A nanobody against a DUF2188 domain

The surface this binder covered was a beta strand and its flanking loops, together with a lysine from a helix. It belonged to a DUF2188 domain-containing protein from Bacteroidota. All the structures and outcomes here were computed, and none has experimental support.

The target sequence: MRRFHLTPVFQFWLLKEDGDKTSYKVFKTNKKIAIKKCAEELNLLGSGVSLIIHKRDGKFQEERTYPRKADPKSSPG

The starting nanobody, numbered sequentially along its chain: QVQLVESGGGSVQPGESLRLSCQASGRTFSSMSMAWYRQAPGKQRELVARIDIRGSTTYGDSAWGRFTISRDNTRNTVYLQMTSLNVEDTAVYYCNGIKWDPGDAYTADVYWGRGTQVTVSS

Structure prediction before any mutation:
Amino acid sequence: MRRFHLTPVFQFWLLKEDGDKTSYKVFKTNKKIAIKKCAEELNLLGSGVSLIIHKRDGKFQEERTYPRKADPKSSPG
Amino acid sequence: QVQLVESGGGSVQPGESLRLSCQASGRTFSSMSMAWYRQAPGKQRELVARIDIRGSTTYGDSAWGRFTISRDNTRNTVYLQMTSLNVEDTAVYYCNGIKWDPGDAYTADVYWGRGTQVTVSS
């Protein structure tokens, strides 16, 4: 399963795939919006992927799996 | 998905010139801000030159007066012309590209090449 990390960089958020040494996506937003943008991006990949969401200090917070099933009101909690 | 491939690195003597090239895959080069960075052994990566989508340029202190960045959108290529090279220019030179999401000013894709070695020695 492909694994991505959402990590903080200063006041921004960085989305990077494990093993990708050459590309990443940056969100100049708060964390809530960055997580929403990650979900939009990862739901489009057509295969199951994992997202590791990190706290502001860089430590593990939670893991989510995408795409979400056919639940139009998907909630991580 | 964009891949950046550098070329033109090598070994030269002080005072000589070298031209680096970086070719981007895909259709989005003309919408990307492009840059050259370098990293010498034991030093942090530093900006050498940047060229935006309109062709406006910014140079780092290390490039002052000696290096020129340019771009050719028809060849999907950014160049770094380096002149009057000295031993302190020895580094791995990295191509960088930034593409902003056309519908979202707060989202950007960032791309790096694998680097090309420049060695200046007598």

The binder's CDR3 loop ran alongside that strand. Its Tyr106, Ala108 and Val110, with framework Trp112, made backbone hydrogen bonds to the target's Lys28, Val26, Tyr24 and Thr22, respectively.

We began with D104L and Y106F. The binder's Asp104 had formed a salt bridge with the target's Lys37, and Tyr106 had rested against the target's Lys28 and Thr29. Relative to the starting design, the pair weakened the predicted association. No reliable pose emerged. Leucine cannot form a salt bridge, a plausible cost, though both substitutions came together.

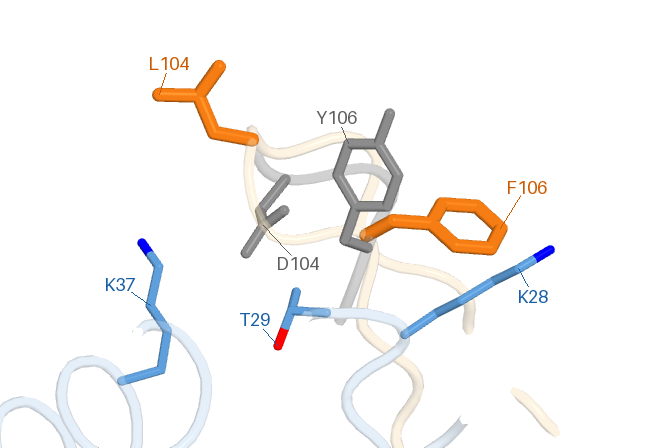
D104L and Y106F near the target's Lys28, Thr29 and Lys37, with old side chains gray, new ones orange and target residues blue. Only one of the repeated predictions is pictured each time, with dashes for its possible hydrogen bonds; the text counts only contacts that most of the models share.

Next came Y106G and A108S, at residues whose backbones paired with the target's Lys28 and Val26. This form was predicted to grip the target far less tightly, and it had no dependable pose. Glycine adds flexibility and serine adds polarity, and either might have unsettled the pairing.

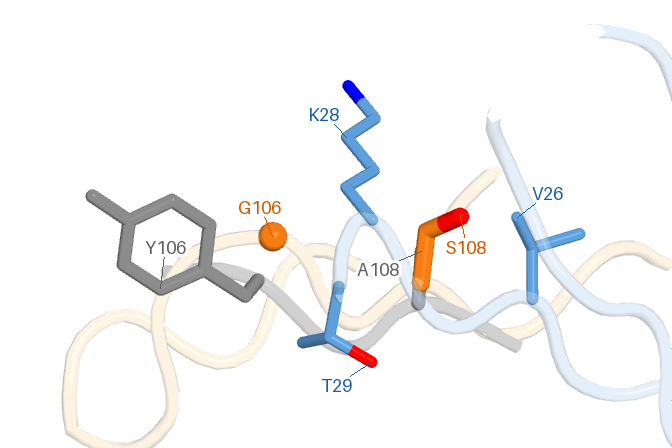
Y106G and A108S laid onto the earlier pose, by the target's Val26, Lys28 and Thr29.

D109K and V110I altered the aspartate that bridged to the target's Lys25 and the valine lying against its Tyr24. In the prediction, this binder badly underperformed the starting design. Its placement was uncertain. Lysine facing lysine might repel, but isoleucine's extra bulk could equally have been responsible.

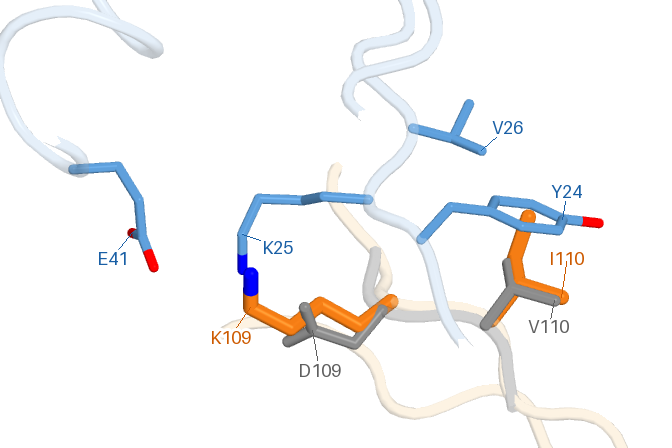
D109K and V110I laid onto the earlier pose, by the target's Tyr24, Lys25, Val26 and Glu41.

A108V enlarged an alanine whose contact was its backbone bond to the target's Val26. Under this substitution, computed affinity went up, and we carried it forward. The bond remained, while the binder's Thr107 lost touch with the target's Lys25. No new contact explained the gain; valine's preference for strand conformations may have helped.

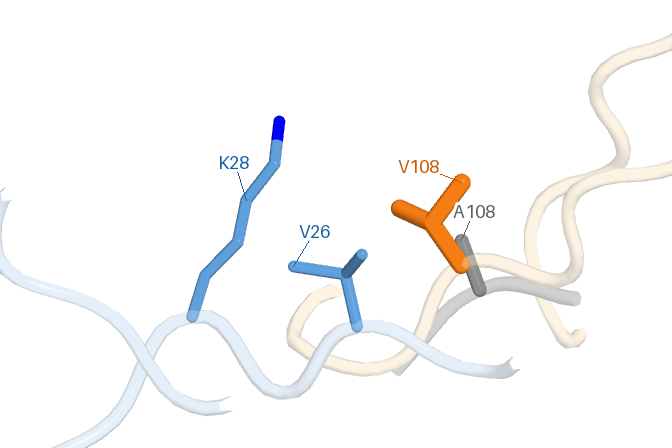
A108V beside the target's Val26 and Lys28.

V110T put a hydroxyl in place of a methyl on the valine touching the target's Tyr24. The variant looked, in the model, like a far worse binder than the best design so far, and no clear pose was found. Threonine and valine have nearly the same shape, so this spot probably needed a nonpolar surface.

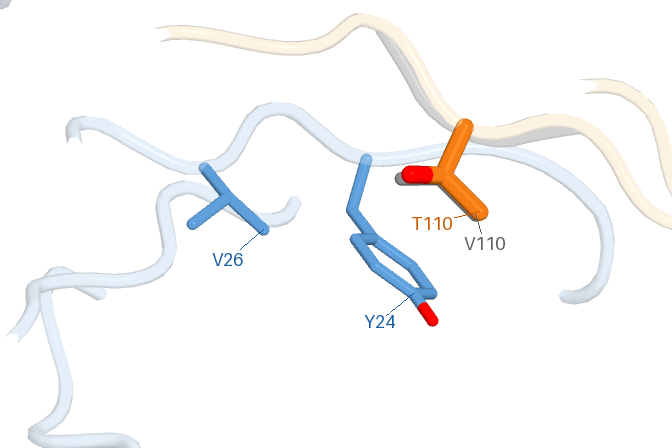
V110T laid onto the earlier pose, by the target's Tyr24 and Val26.

D104G and Y106I changed the binder residues that met the target's Lys37, Lys28 and Thr29. With this pair, predicted affinity fell steeply. Gly104 made no lasting contact, and Ile106 kept only the backbone bond. The binder's Thr107 regained the target's Lys25, but Trp112 lost a hydrogen bond to the target's Tyr24. The missing salt bridge was one likely contributor.

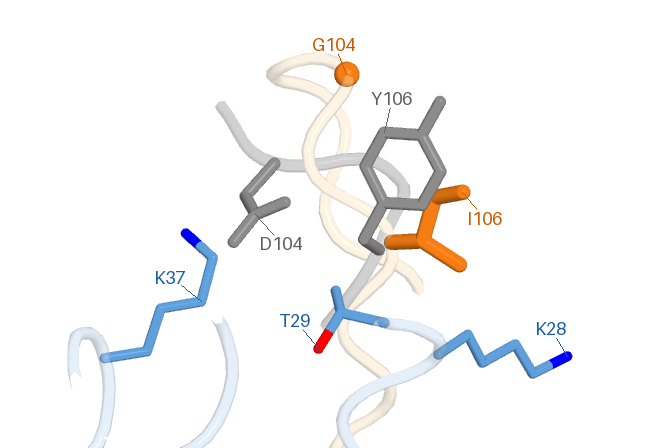
D104G and Y106I near the target's Lys28, Thr29 and Lys37.

D109H and Y111Q replaced the salt-bridge partner of the target's Lys25 and a tyrosine resting on its Ser23. Relative to the best design so far, they strengthened the modelled association, and both were kept. His109 lay against Lys25, while Gln111 still touched Ser23 and now hydrogen-bonded to it and to the target's Thr22. The binder's Val108 also took over the packing against the target's Lys28 from Tyr106. The new hydrogen bonds may have outweighed the lost salt bridge, though neither substitution was tried alone.

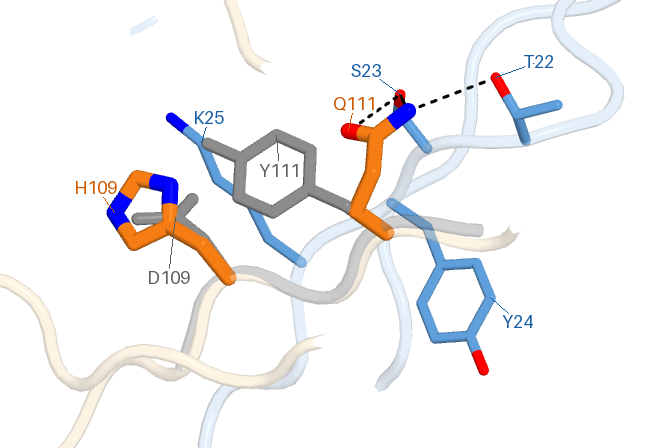
D109H and Y111Q along the target's Thr22, Ser23, Tyr24 and Lys25.

Y106D replaced a tyrosine that now bonded to the backbone of the target's Lys28 and leaned on Thr29. This form was expected to grip about as tightly, so tyrosine stayed. Aspartate preserved both contacts, although the binder's Val108 no longer touched Lys28. The aromatic ring seemed dispensable.

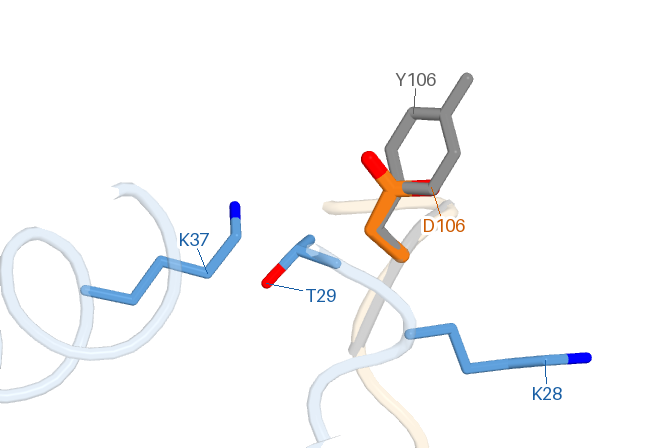
Y106D near the target's Lys28, Thr29 and Lys37.

Y106Q put a neutral amide in the same place, by the target's Lys28 and Thr29. This binder roughly matched the best design so far in predicted binding and was not adopted. The contacts were unchanged, again suggesting that they did not require a ring.

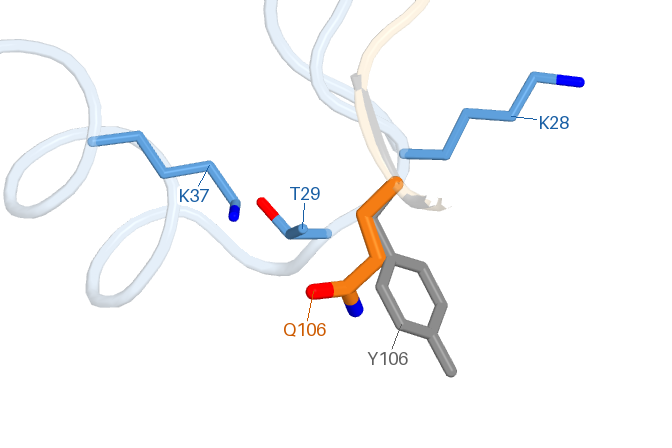
Y106Q near the target's Lys28, Thr29 and Lys37.

A105P changed a binder alanine that had no steady contact with the target. Under this substitution, computed affinity held about steady, and we retained alanine. Proline made no lasting contact either, and the loop apparently accommodated its rigidity.

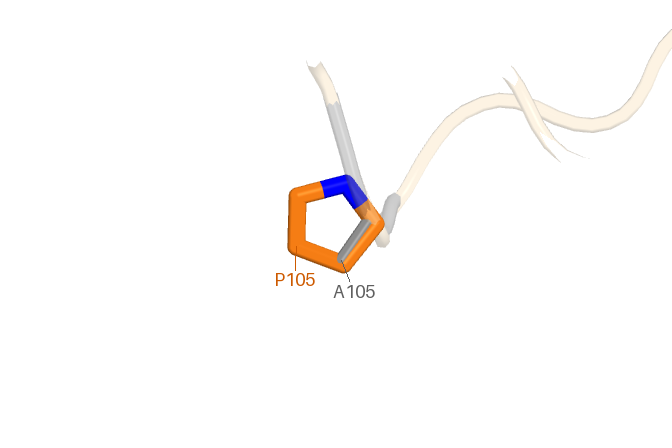
A105P, with no target residue close enough to draw.

V110M put a longer nonpolar side chain where valine met the target's Tyr24. The variant looked like a much poorer binder in the prediction. Methionine kept the backbone bond and the packing, but the binder's Trp112 lost its additional hydrogen bond to Tyr24. Being hydrophobic was apparently insufficient; valine's compact shape seemed to matter too.

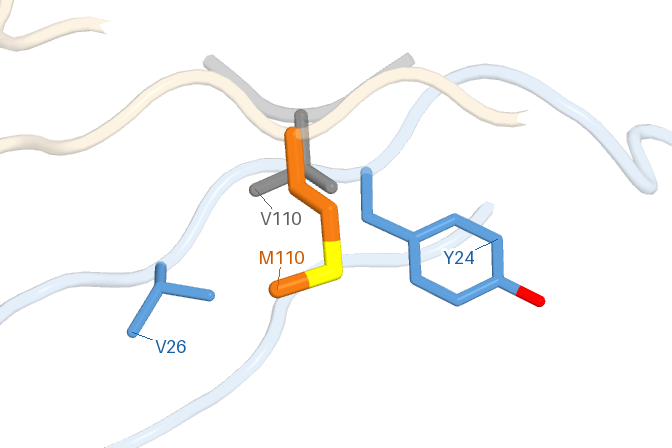
V110M beside the target's Tyr24 and Val26.

The next step combined Y106L and V110M, at the contacts with the target's Lys28, Thr29 and Tyr24. With these, modelled affinity fell sharply. Both new residues kept the old contacts, but the same Trp112 hydrogen bond disappeared. Methionine alone had done likewise, so it probably accounted for the drop.

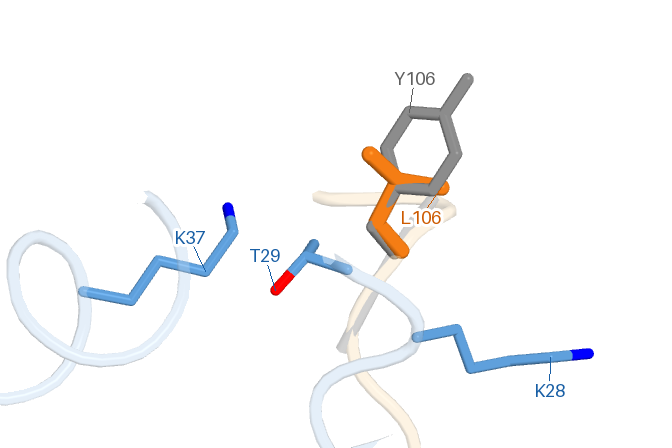
Y106L near the target's Lys28, Thr29 and Lys37.

D104H and Y106R replaced the acid paired with the target's Lys37 and the tyrosine by its Lys28 and Thr29. They greatly weakened the predicted association relative to the best design so far, leaving no trustworthy pose. Removing a negative charge and adding a positive one plausibly suited this lysine-rich patch poorly.

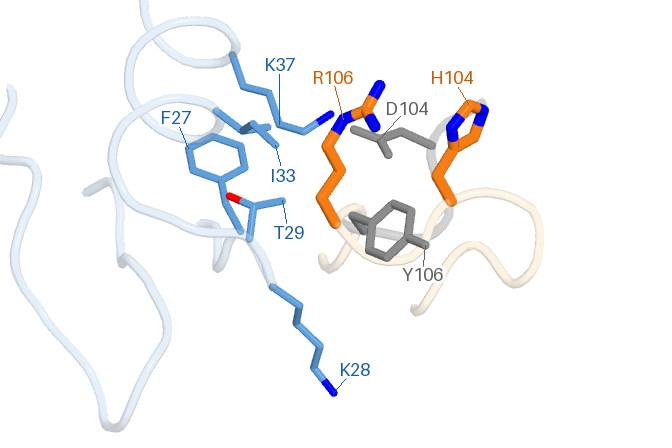
D104H and Y106R laid onto the earlier pose, by the target's Phe27, Lys28, Thr29, Ile33 and Lys37.

V110H and Q111S changed the valine on the target's Tyr24 and the glutamine bonded to its Thr22 and Ser23. This form was computed to hold the target far less tightly, and its position was unresolved. Histidine is larger and more polar than valine, and serine might not reach glutamine's partners; either could have hurt.

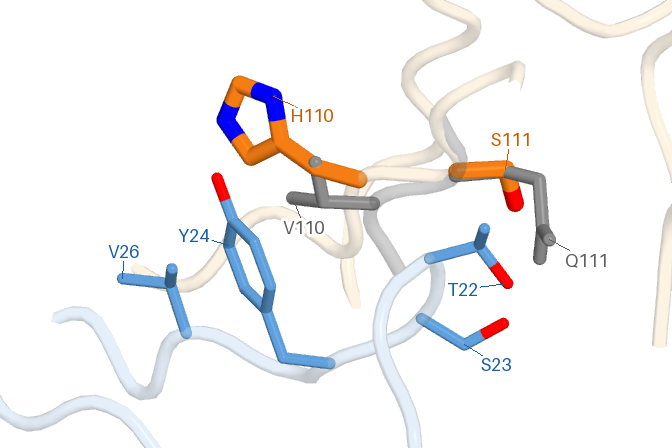
V110H and Q111S laid onto the earlier pose, by the target's Thr22, Ser23, Tyr24 and Val26.

T107F placed an aromatic ring where threonine had packed against the target's Phe27. In the model, this binder fell far short of the best design so far. No convincing pose remained. Aromatic rings can stack well, but there may have been too little room here.

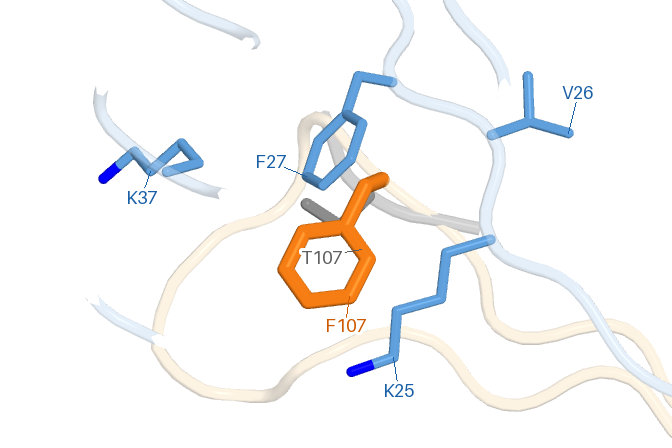
T107F near the target's Lys25, Val26, Phe27 and Lys37.

Y106K and V108T altered the residues that paired with the target's Lys28 and Val26 and packed against its Thr29 and Lys28. Under this pair, expected affinity went down sharply, with no settled pose. A positive charge near the target's lysines, or a polar group replacing valine's methyl, could have been the cause.

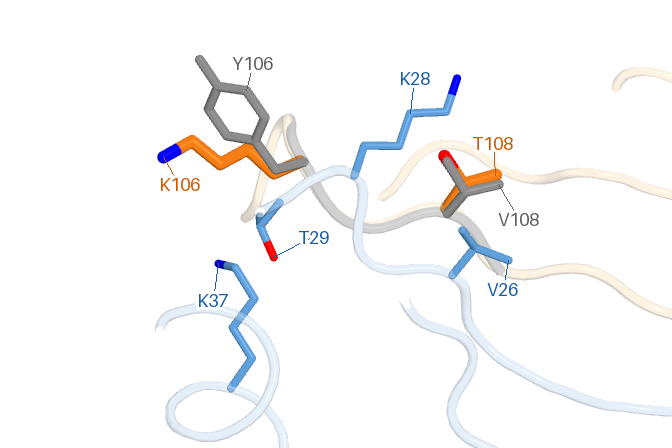
Y106K and V108T laid onto the earlier pose, by the target's Val26, Lys28, Thr29 and Lys37.

W100I and Y106Q replaced a tryptophan that only grazed the target's Lys28 and the tyrosine by Lys28 and Thr29. The variant looked like a better binder in the prediction, and we kept both substitutions. Ile100 made no steady contact, and Gln106 preserved tyrosine's. Since Y106Q alone had made little difference, the gain probably came from W100I or the combination, though the contacts did not explain it.

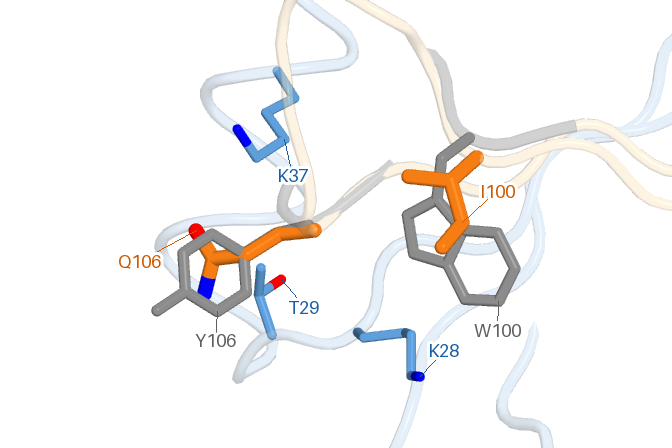
W100I and Y106Q, with the target's Lys28, Thr29 and Lys37.

H109D and Q111Y restored the starting residues in place of the histidine on the target's Lys25 and the glutamine bonded to its Thr22 and Ser23. With this reversal, predicted affinity fell. The salt bridge returned, but Tyr111 only packed against Ser23, again suggesting that glutamine's hydrogen bonds were worth more.

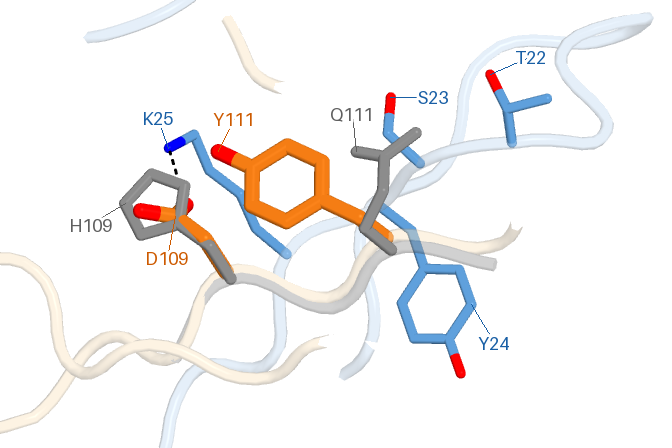
H109D and Q111Y along the target's Thr22, Ser23, Tyr24 and Lys25.

The best design overall carried W100I, Y106Q, A108V, D109H and Y111Q. It had a confidently modelled interface and was predicted to bind far better than the start.

Its sequence: QVQLVESGGGSVQPGESLRLSCQASGRTFSSMSMAWYRQAPGKQRELVARIDIRGSTTYGDSAWGRFTISRDNTRNTVYLQMTSLNVEDTAVYYCNGIKIDPGDAQTVHVQWGRGTQVTVSS

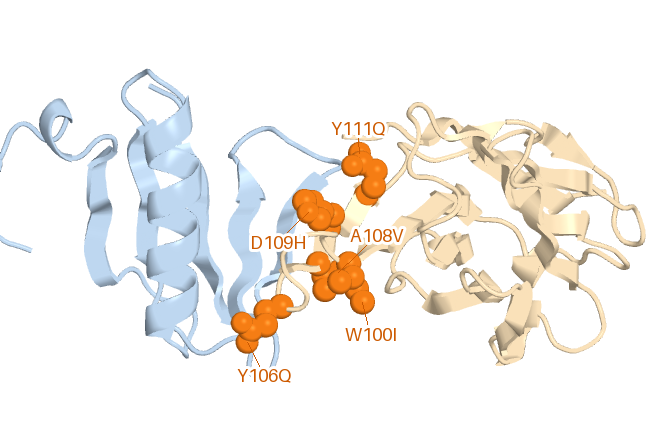
The final complex, with the target pale blue, the binder pale orange and side chains that differ from the start as orange spheres.

For this target, the predictions favored a binder strand whose positions 106, 108, 110 and 112 paired with the target's backbone from Lys28 to Thr22. They favored compact, nonpolar valines at 108 and especially 110, Trp112 against the target's Tyr24, and a small threonine at 107 against its Phe27. Histidine at 109 with glutamine at 111 was preferred along the target's Thr22 to Lys25. Aspartate at 104, facing the target's Lys37, seemed worth keeping, although it was never changed alone. Position 106 accepted tyrosine, aspartate or glutamine, with glutamine doing best alongside isoleucine at 100. The predictions argued against a bulky ring at 107, anything longer or more polar at 110 and, more tentatively, added positive charge near the target's lysines.